Engineer: The target is an antibiotic biosynthesis monooxygenase from Acidovorax sp., or possibly one domain of it: MPANHAKTHRATARFRIDKFAAPTPAVDEFVAQMKHLQTTLQAQPGCTHAAVLTDLGGPGRFNVLTWVEWQDQASVDAAAAVMQKQFASSGFDPKAFMQRLGVDGDLGVYAAV

The starting binder is a nanobody, with both chains numbered sequentially rather than by an antibody scheme: QVQLQESGGGLVQAGGSLRLSCAASGRTDSLAAMGWFRQAPGKEREFVTAIIGMFGMTNYADSVKGRFTISRDNAKNTAYLQMNSLKPEDTAVYYCAGGGRVRINGPEFGKYWGQGTQVTVSS

Predicted complex (target, then binder):
């Protein structure tokens, strides 16, 4: 839908912004996995942007950020269902993955003001 | 904005099982997490479990790990707590809680709260 993005109402957009504290030895593996998961998310209807970001050496403890933008909440919910189904079929367990790497996170959903 | 309603509490013998439900209504798209706290008589409310984020990651208090399981049906906006191998120490009022921003590995603090459901485990 090439023009549909330009018609997204600002009030309906949803931003999934998660911050992670990844130990230095785990950063490369963690980032690679987050980029991999975002490939599936970017293919879903209503995903308008996705990025994995690293900090530039600030004082905070979070050093990786994932940013995914969605047209609306219905798009978020549909994509979540797809991802959960893929995890079940592939055997990927996000909690176990993060525990193994020692990664902690702060997960949030935002709307534009 | 979000209303949470618990159900499924009751009286059960030690070693038994119960399943609690928490139905959410209203602006449920503001809930990145749902979970359960409990409060025994004369004690502070304590964290039990939460299910967090788009991927359904779970966190459990040490006292319930291996015995309790949280799940969530996003289509029904409902969280479930399966409580197995119940002990008299599990006796408490169980509160459903929800929030829009949560830590993966820490105790959860709910923005929205249910009215509570009594669970009583007899010896």
């Amino acid at each position: 839908m090439p023009a549909n993005h330009a018609k997204t109402h600002r009030a309906t957009a949803r931003f999934r912004i998660d911050k992670f504290a990844a130990p230095t030895p785990a950063v490369d593996e963690f980032v690679a996995q987050m980029k991999h998961l975002q490939t599936t998310l970017q293919a879903q209807p209503g995903c308008t942007h996705a990025a994995v970001l690293t900090d530039l050496g600030g004082p905070g403890r979070f050093n990786v950020l994932t940013w995914v933008e969605w047209q609306d909440q219905a798009s978020v919910d549909a994509a979540a269902a797809v991802m959960q189904k893929q995890f079940a079929s592939s055997g990927f367990d996000p909690k176990a993955f993060m525990q193994r790497l020692g990664v902690d996170g702060d997960l949030g959903v935002y709307a534009a003001v | 904005q979000v209303q949470l309603q618990e159900s499924g509490g009751g009286l059960v013998q030690a070693g038994g099982s119960l399943r609690l439900s928490c139905a959410a209504s209203g602006r449920t798209d503001s809930l990145a997490a749902m979970g359960w706290f409990r409060q025994a008589p004369g004690k502070e409310r304590e964290f039990v479990t939460a299910i967090i984020g788009m991927f359904g990651m779970t966190n459990y208090a040490d006292s319930v790990k291996g015995r309790f399981t949280i799940s969530r049906d996003n289509a029904k906006n409902t969280a479930y707590l399966q409580m197995n191998s119940l002990k008299p120490e599990d006796t408490a009022v169980y509160y459903c809680a929800g929030g829009g921003r949560v830590r993966i590995n820490g105790p959860e603090f709910g923005k929205y709260w249910g009215q509570g459901t009594q669970v009583t485990v007899s010896s």

How does it sit?

Analyst: Every structure and binding effect here is computed, not measured. The binder's CDR3 lies along a target strand, with backbone hydrogen bonds from Val102 to target Leu107 and from Ile104 to target Gly105. Its Arg101 and Arg103 form salt bridges with target Asp106 and Asp104. From CDR2, Met54, Phe55 and Met57 rest against mostly hydrophobic, mostly helical target residues. In CDR1, Asp29 pairs with target Arg14.

Engineer: The first candidate is R101K in CDR3. Arg101 bridges to target Asp106 but also sits near the positive target Lys19. Is the mutation harmful or helpful to the complex?

Analyst: Neither; it is predicted to be roughly neutral, so we keep the starting design. Lysine stays near target Lys19 and loses the bridge. The binder's Arg103 picks up target Asp106 instead, which may compensate.

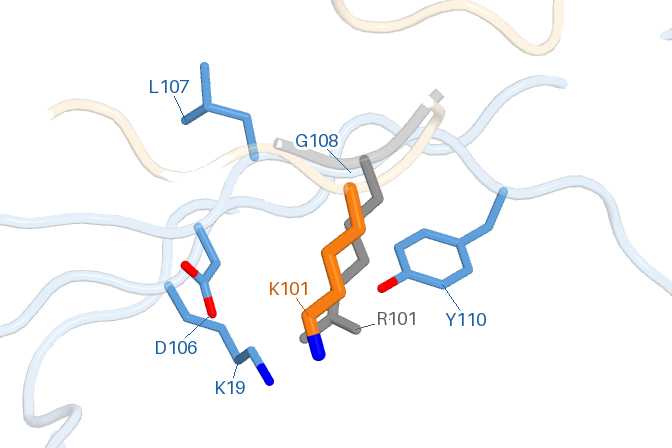
R101K near target Lys19 and Asp106, with the old side chain gray, the new one orange and target residues blue. Only one of the repeated predictions is pictured each time, with dashes for its possible hydrogen bonds; the text follows the consensus of the predictions, so the two can differ.

Engineer: Next is I52W+M54Y+R103N. Ile52 touches target Leu107, Met54 nestles among target Leu41, Trp70, Ala79 and Ala80, and Arg103 pairs with target Asp104. Does this improve or worsen binding?

Analyst: It worsens predicted binding, and no reliable pose emerges. Two larger aromatics may crowd CDR2 while asparagine gives up a charge pair, but these effects can't be separated.

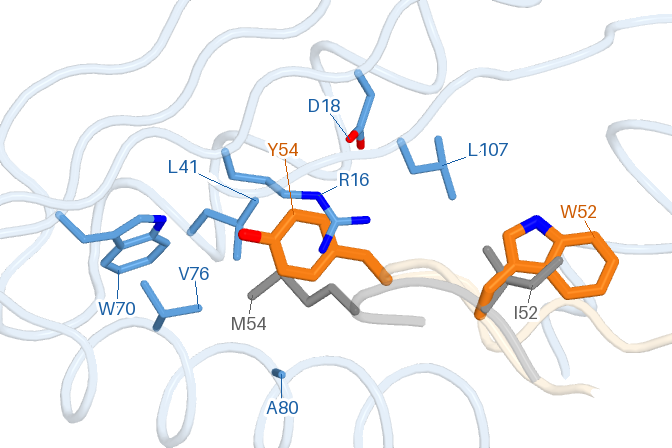
M54Y and I52W with target Leu41, Trp70, Ala80 and Leu107.

Engineer: In CDR1, Ala32 only grazes target Val109. With A32V, would the binder hold on more firmly?

Analyst: Yes, more firmly in the prediction, and this becomes the current lead. Val32 lies against target Leu107, Gly108 and Val109, although Ile52 loosens from that leucine. The two extra methyl groups probably fill a gap over the strand, where glycine leaves room.

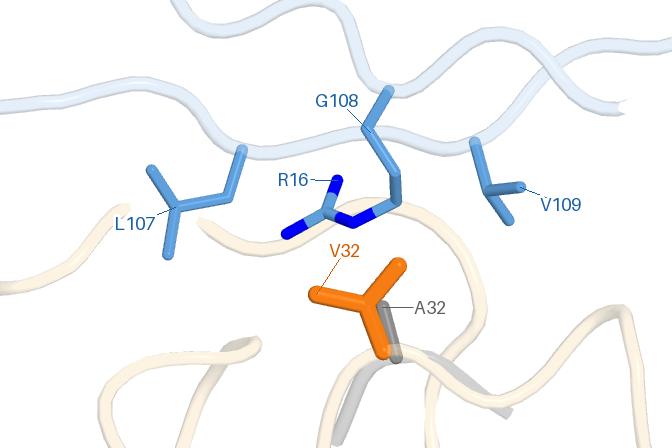
A32V beside target Leu107, Gly108 and Val109.

Engineer: Report the expected outcome of V32S+M54P+N59E against the current lead. Val32 covers that strand, Met54 sits by target Trp70, and Asn59 in CDR2 hydrogen-bonds to target Lys95.

Analyst: Likely much impaired, with no dependable placement on the target. Serine and proline both remove hydrophobic bulk, and proline also restricts the loop's backbone. Any benefit from glutamate near a lysine is hidden.

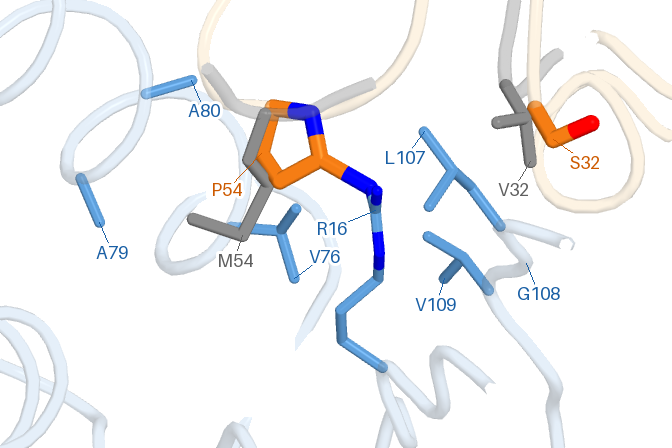
M54P and V32S with target Ala79, Ala80, Leu107 and Val109.

Engineer: V32A+M54A+M57I changes the same two hydrophobic residues, plus Met57, which rests on target Pro94 and Lys95. Can I order it without worrying about losing binding?

Analyst: No, binding likely drops sharply, and the complex is left uncertain. Two alanines could leave hollows at separate patches, though this candidate can't apportion the blame.

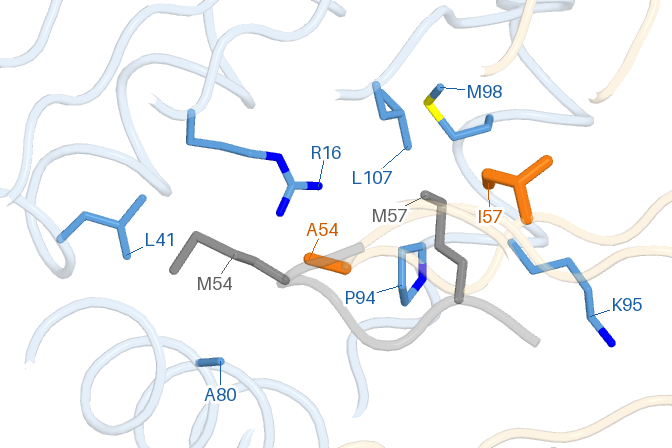
M54A and M57I with target Leu41, Ala80, Pro94 and Lys95.

Engineer: Consider F55M+G56H+N59E, all in CDR2. Phe55 contacts target Leu37, Met83, Phe87 and Pro94, Gly56 brushes target Gln84, and Asn59 bonds to target Lys95. In which direction does it push binding?

Analyst: Steeply downward in the model, with no trustworthy pose. Methionine may fill the pocket less well than a flat ring, or the loop may need glycine's flexibility.

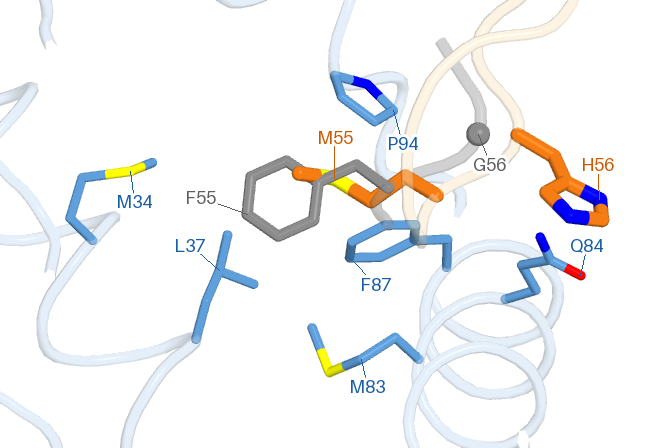
F55M and G56H with target Leu37, Met83, Gln84 and Phe87.

Engineer: Arg103 bridges to target Asp104 and lies against target Asp106, with target Arg61 close by. Is R103I harmful or helpful?

Analyst: Very harmful, by prediction, and the binder finds no convincing position. Isoleucine removes the like charge near target Arg61 but offers the two aspartates nothing. That acidic pair appears to matter more than the repulsion.

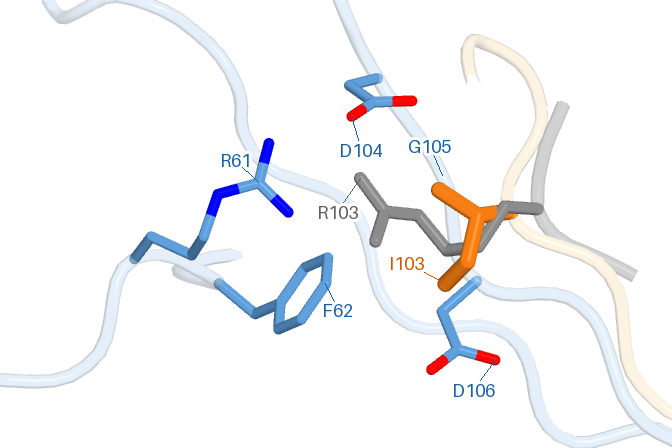
R103I near target Arg61, Asp104 and Asp106.

Engineer: Ile52 now makes only faint contact with target Leu107. Can you tell me whether I52M improves or worsens binding?

Analyst: It improves predicted binding and joins A32V in the current lead. Met52 settles against target Leu107, as does the binder's Val102. A longer, unbranched side chain can plausibly bend toward a surface that isoleucine struggles to reach.

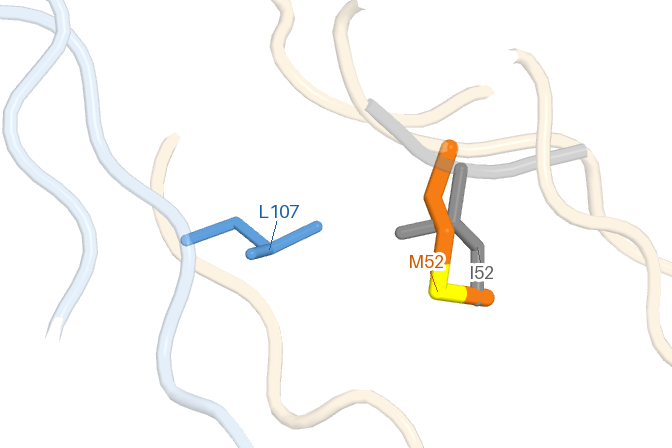
I52M beside target Leu107.

Engineer: Phe55 now sits among target Met34, Leu37, Phe87, Pro94 and Met98. Asn59 bonds to target Lys95, and Asn105 in CDR3 to target Asp104. Would F55W+N59G+N105D give a firmer hold?

Analyst: No, a much weaker one is expected, and the pose is unresolved. Tryptophan may overfill the pocket, glycine forfeits a side-chain hydrogen bond, and aspartate would face another negative charge. Any of these could be responsible.

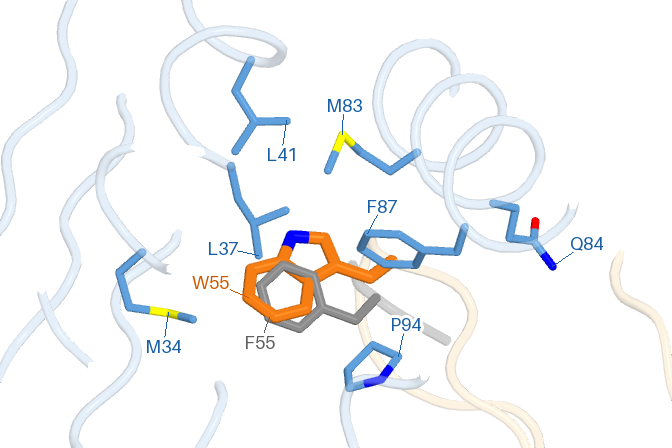
F55W with target Met34, Leu37, Phe87 and Pro94.

Engineer: What is the expected outcome of S30R+V32L+R101L? Ser30 in CDR1 skims target Val109, Val32 covers the strand there, and Arg101 now hydrogen-bonds to target Tyr110.

Analyst: Likely far below the current lead, with no clear docking. Leucine may be too large at 32 and can't hydrogen-bond through its side chain at 101. The new arginine's part is unknown.

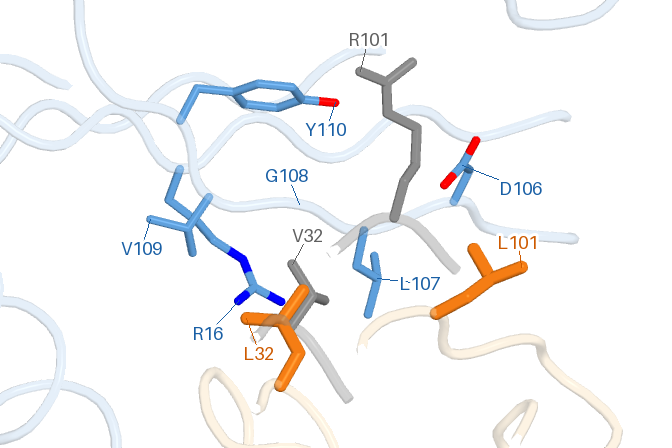
V32L and R101L with target Arg16, Asp106, Val109 and Tyr110.

Engineer: Can I order V32A alone without losing binding? Val32 still spans target Leu107, Gly108 and Val109.

Analyst: No, predicted binding falls a long way. Alanine just brushes target Arg16, Leu107 and Val109, and Arg103 comes away from target Asp106. A new backbone hydrogen bond from the binder's Gly100 to target Val109 doesn't make up for it. This supports the idea that valine fills a gap.

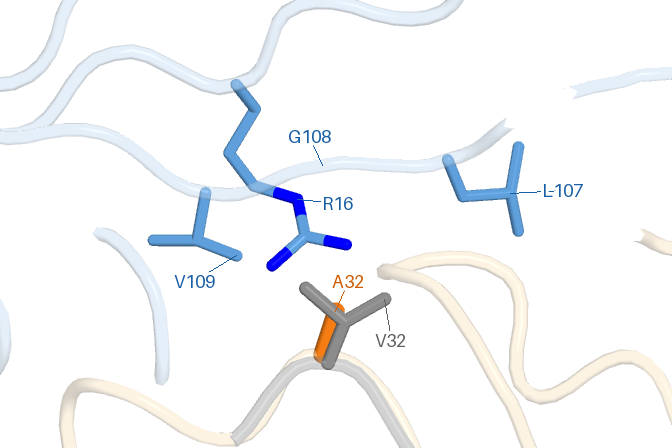
V32A with target Arg16, Leu107 and Val109.

Engineer: Which way does D29G+M57A+V102Y push binding? Asp29 pairs with target Arg14, Met57 lies on target Pro94, Lys95 and Met98, and Val102 has both a backbone bond and packing with target Leu107.

Analyst: Far downward, as modelled, with no credible arrangement of the complex. Losing a salt bridge, trimming a hydrophobic contact and putting a bulky ring at the strand pairing could each contribute.

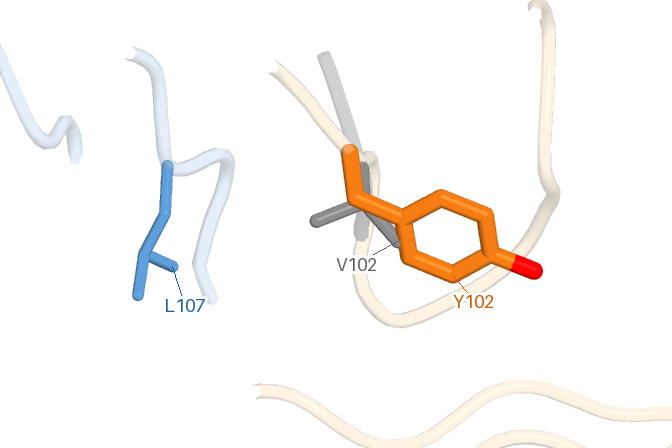
V102Y beside target Leu107.

Engineer: V32I adds one carbon to the valine lying over target Leu107, Gly108 and Val109. Harmful or helpful?

Analyst: Strongly harmful in the prediction. Isoleucine keeps target Leu107 and Gly108 but trades Val109 for Arg16. The binder's Met54 loses its own contact with that arginine, and framework Asn74 leaves target Asp77. With alanine also poor, the space seems closely matched to valine.

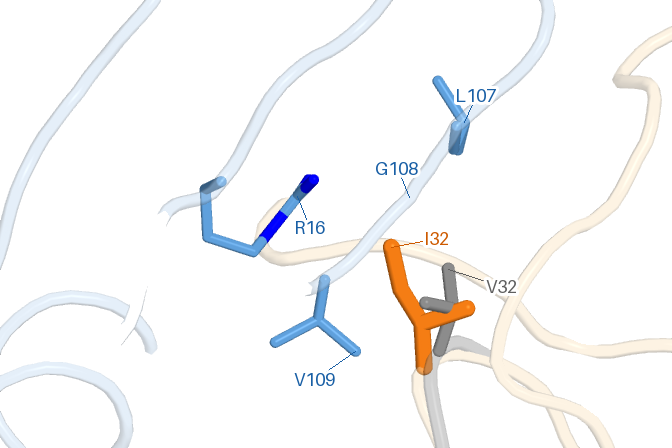
V32I with target Arg16, Leu107, Gly108 and Val109.

Engineer: Asn105 lies against target Asp104 and hydrogen-bonds to it through both side chain and backbone. Does N105Y improve or worsen binding?

Analyst: It is predicted to worsen it greatly. Tyrosine still touches target Asp104 and reaches the backbone of target Met98 and Gln99, but both bonds to the aspartate disappear. Those probably secure this end of CDR3 better than the replacements do.

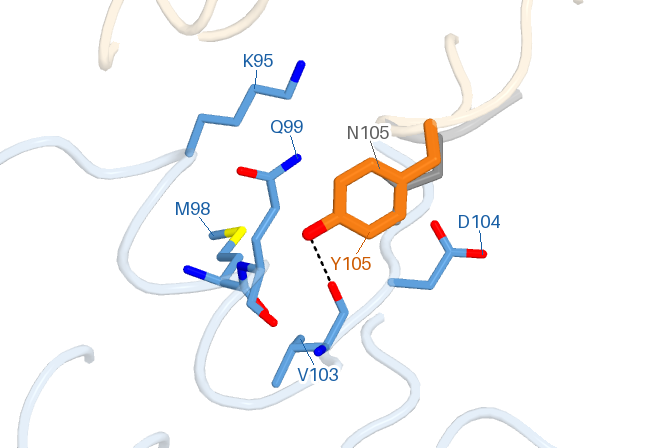
N105Y with target Met98, Gln99 and Asp104.

Engineer: Would V32I+G100L+N105V hold more firmly? Val32 covers target Leu107 through Val109, Gly100 in CDR3 lightly meets the same stretch, and Asn105 bonds to target Asp104.

Analyst: No, far less firmly by prediction, and no pose is well supported. V32I is already costly alone, so this says little about the others, though leucine may add crowding and valine lacks asparagine's amide.

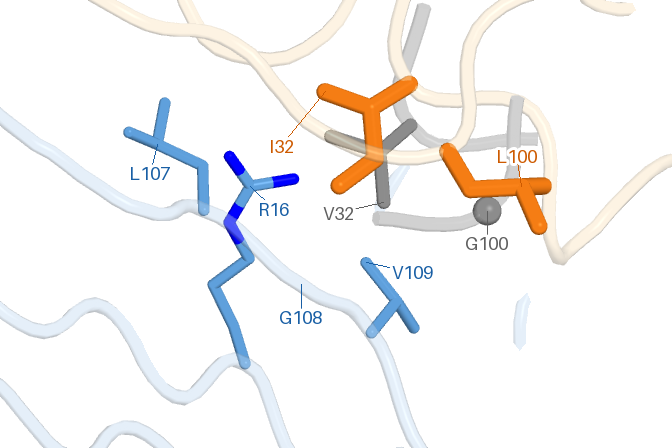
V32I and G100L with target Arg16, Leu107, Gly108 and Val109.

Engineer: Report the expected outcome of M57I alone. Met57 contacts target Pro94, Lys95 and Met98.

Analyst: Likely comparable, so the current lead stands. Isoleucine keeps target Pro94 and Lys95 while losing Met98, suggesting that this last contact is dispensable.

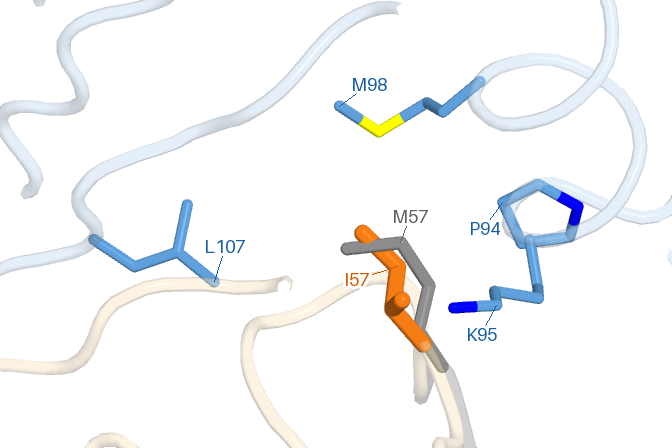
M57I with target Pro94, Lys95 and Met98.

Engineer: Asp29 has its salt bridge to target Arg14 and also touches target Gln73. Is D29S safe to order?

Analyst: No, binding likely drops heavily. Serine retains target Gln73 but not the bridge. In CDR2, Met54 gains target Leu41 but loses target Arg16 and a backbone bond to target Gln84, while Met57 leaves target Lys95. The charge pair may help position the whole binder.

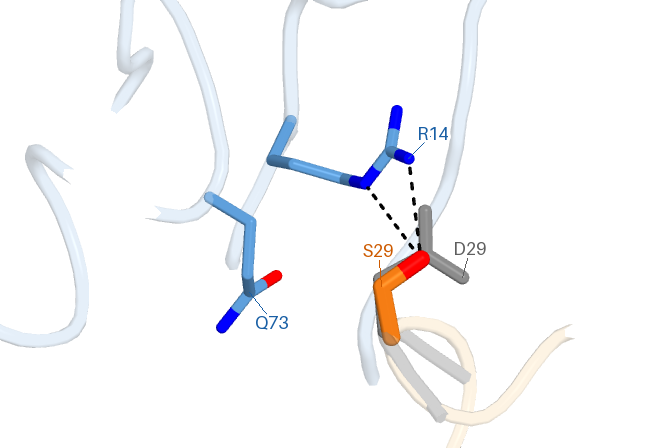
D29S with target Arg14 and Gln73.

Engineer: Now take M57I+G99A+P107D. Met57 rests on target Pro94, Lys95 and Met98, while the binder's Gly99 and Pro107, both in CDR3, have no lasting target contact. In which direction does binding move?

Analyst: Upward in the prediction, and all three enter the current lead. Ile57 again keeps target Pro94 and Lys95, and neither Ala99 nor Asp107 engages the target consistently. Since M57I alone looks neutral, the gain presumably involves one or both CDR3 mutations. The contacts don't explain it, though loop shape might.

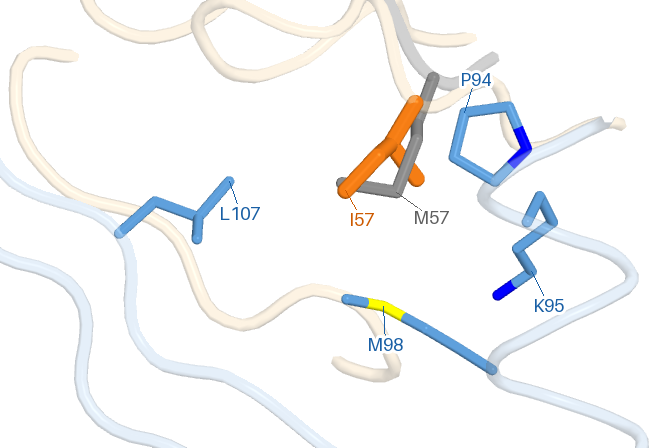
M57I shown against target Pro94, Lys95 and Met98.

Engineer: In S30I+G106S+K111D, Ser30 just reaches target Val109, and the binder's Gly106 and Lys111 in CDR3 make no persistent contact. Is that harmful or helpful?

Analyst: Helpful, as computed, and all three are kept. Ile30 still only grazes target Val109, Ser106 and Asp111 form no stable contacts, and the binder's Ile104 loses target Met98. Nothing there accounts for the gain, and no single mutation can be credited.

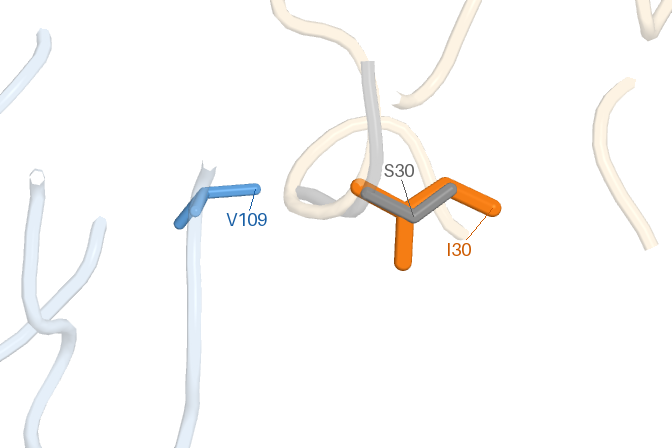
S30I beside target Val109.

Engineer: Which design comes out best overall?

Analyst: That last candidate, which carries S30I+A32V+I52M+M57I+G99A+G106S+P107D+K111D. It is predicted to bind far better than the start, with a confidently modelled interface. Its sequence is: QVQLQESGGGLVQAGGSLRLSCAASGRTDILVAMGWFRQAPGKEREFVTAIMGMFGITNYADSVKGRFTISRDNAKNTAYLQMNSLKPEDTAVYYCAGAGRVRINSDEFGDYWGQGTQVTVSS

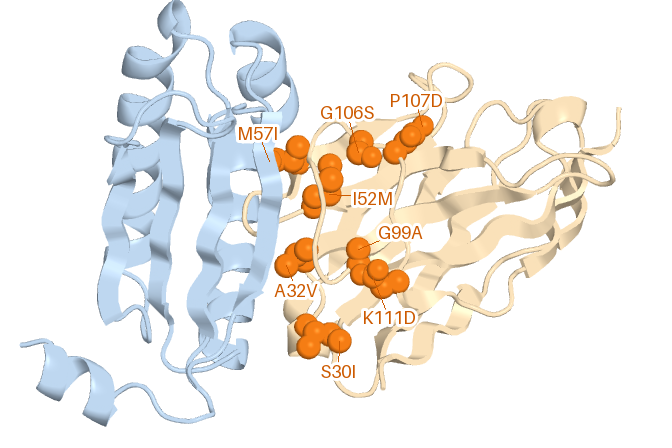
The final complex, with the target pale blue, the binder pale orange and side chains that differ from the start as orange spheres.

Engineer: So what does this target want from a binder?

Analyst: The predictions favor a closely fitted hydrophobic center with specific polar contacts around it. Binder position 32 wants valine over target Leu107 to Val109, since both alanine and isoleucine fare much worse. Methionine does better than isoleucine at 52, and either serves at 57.

They favor keeping the binder's Asp29 against target Arg14, Arg103 by target Asp104 and Asp106, and Asn105 hydrogen-bonded to target Asp104. Position 101 tolerates lysine as well as arginine. Val102 and Ile104 supply the backbone pairing with the target strand.

The binder's Met54 and Phe55 occupy the hydrophobic patches around target Trp70 and Phe87. Every candidate replacing either does worse, but always alongside other mutations, so their importance is inferred.

The things to avoid are resizing Val32, removing the charge at 29 or 103, and trading the amide at 105 for bulk. Positions with little or no target contact are worth exploring, because combinations there improve predicted binding without any obvious new interaction.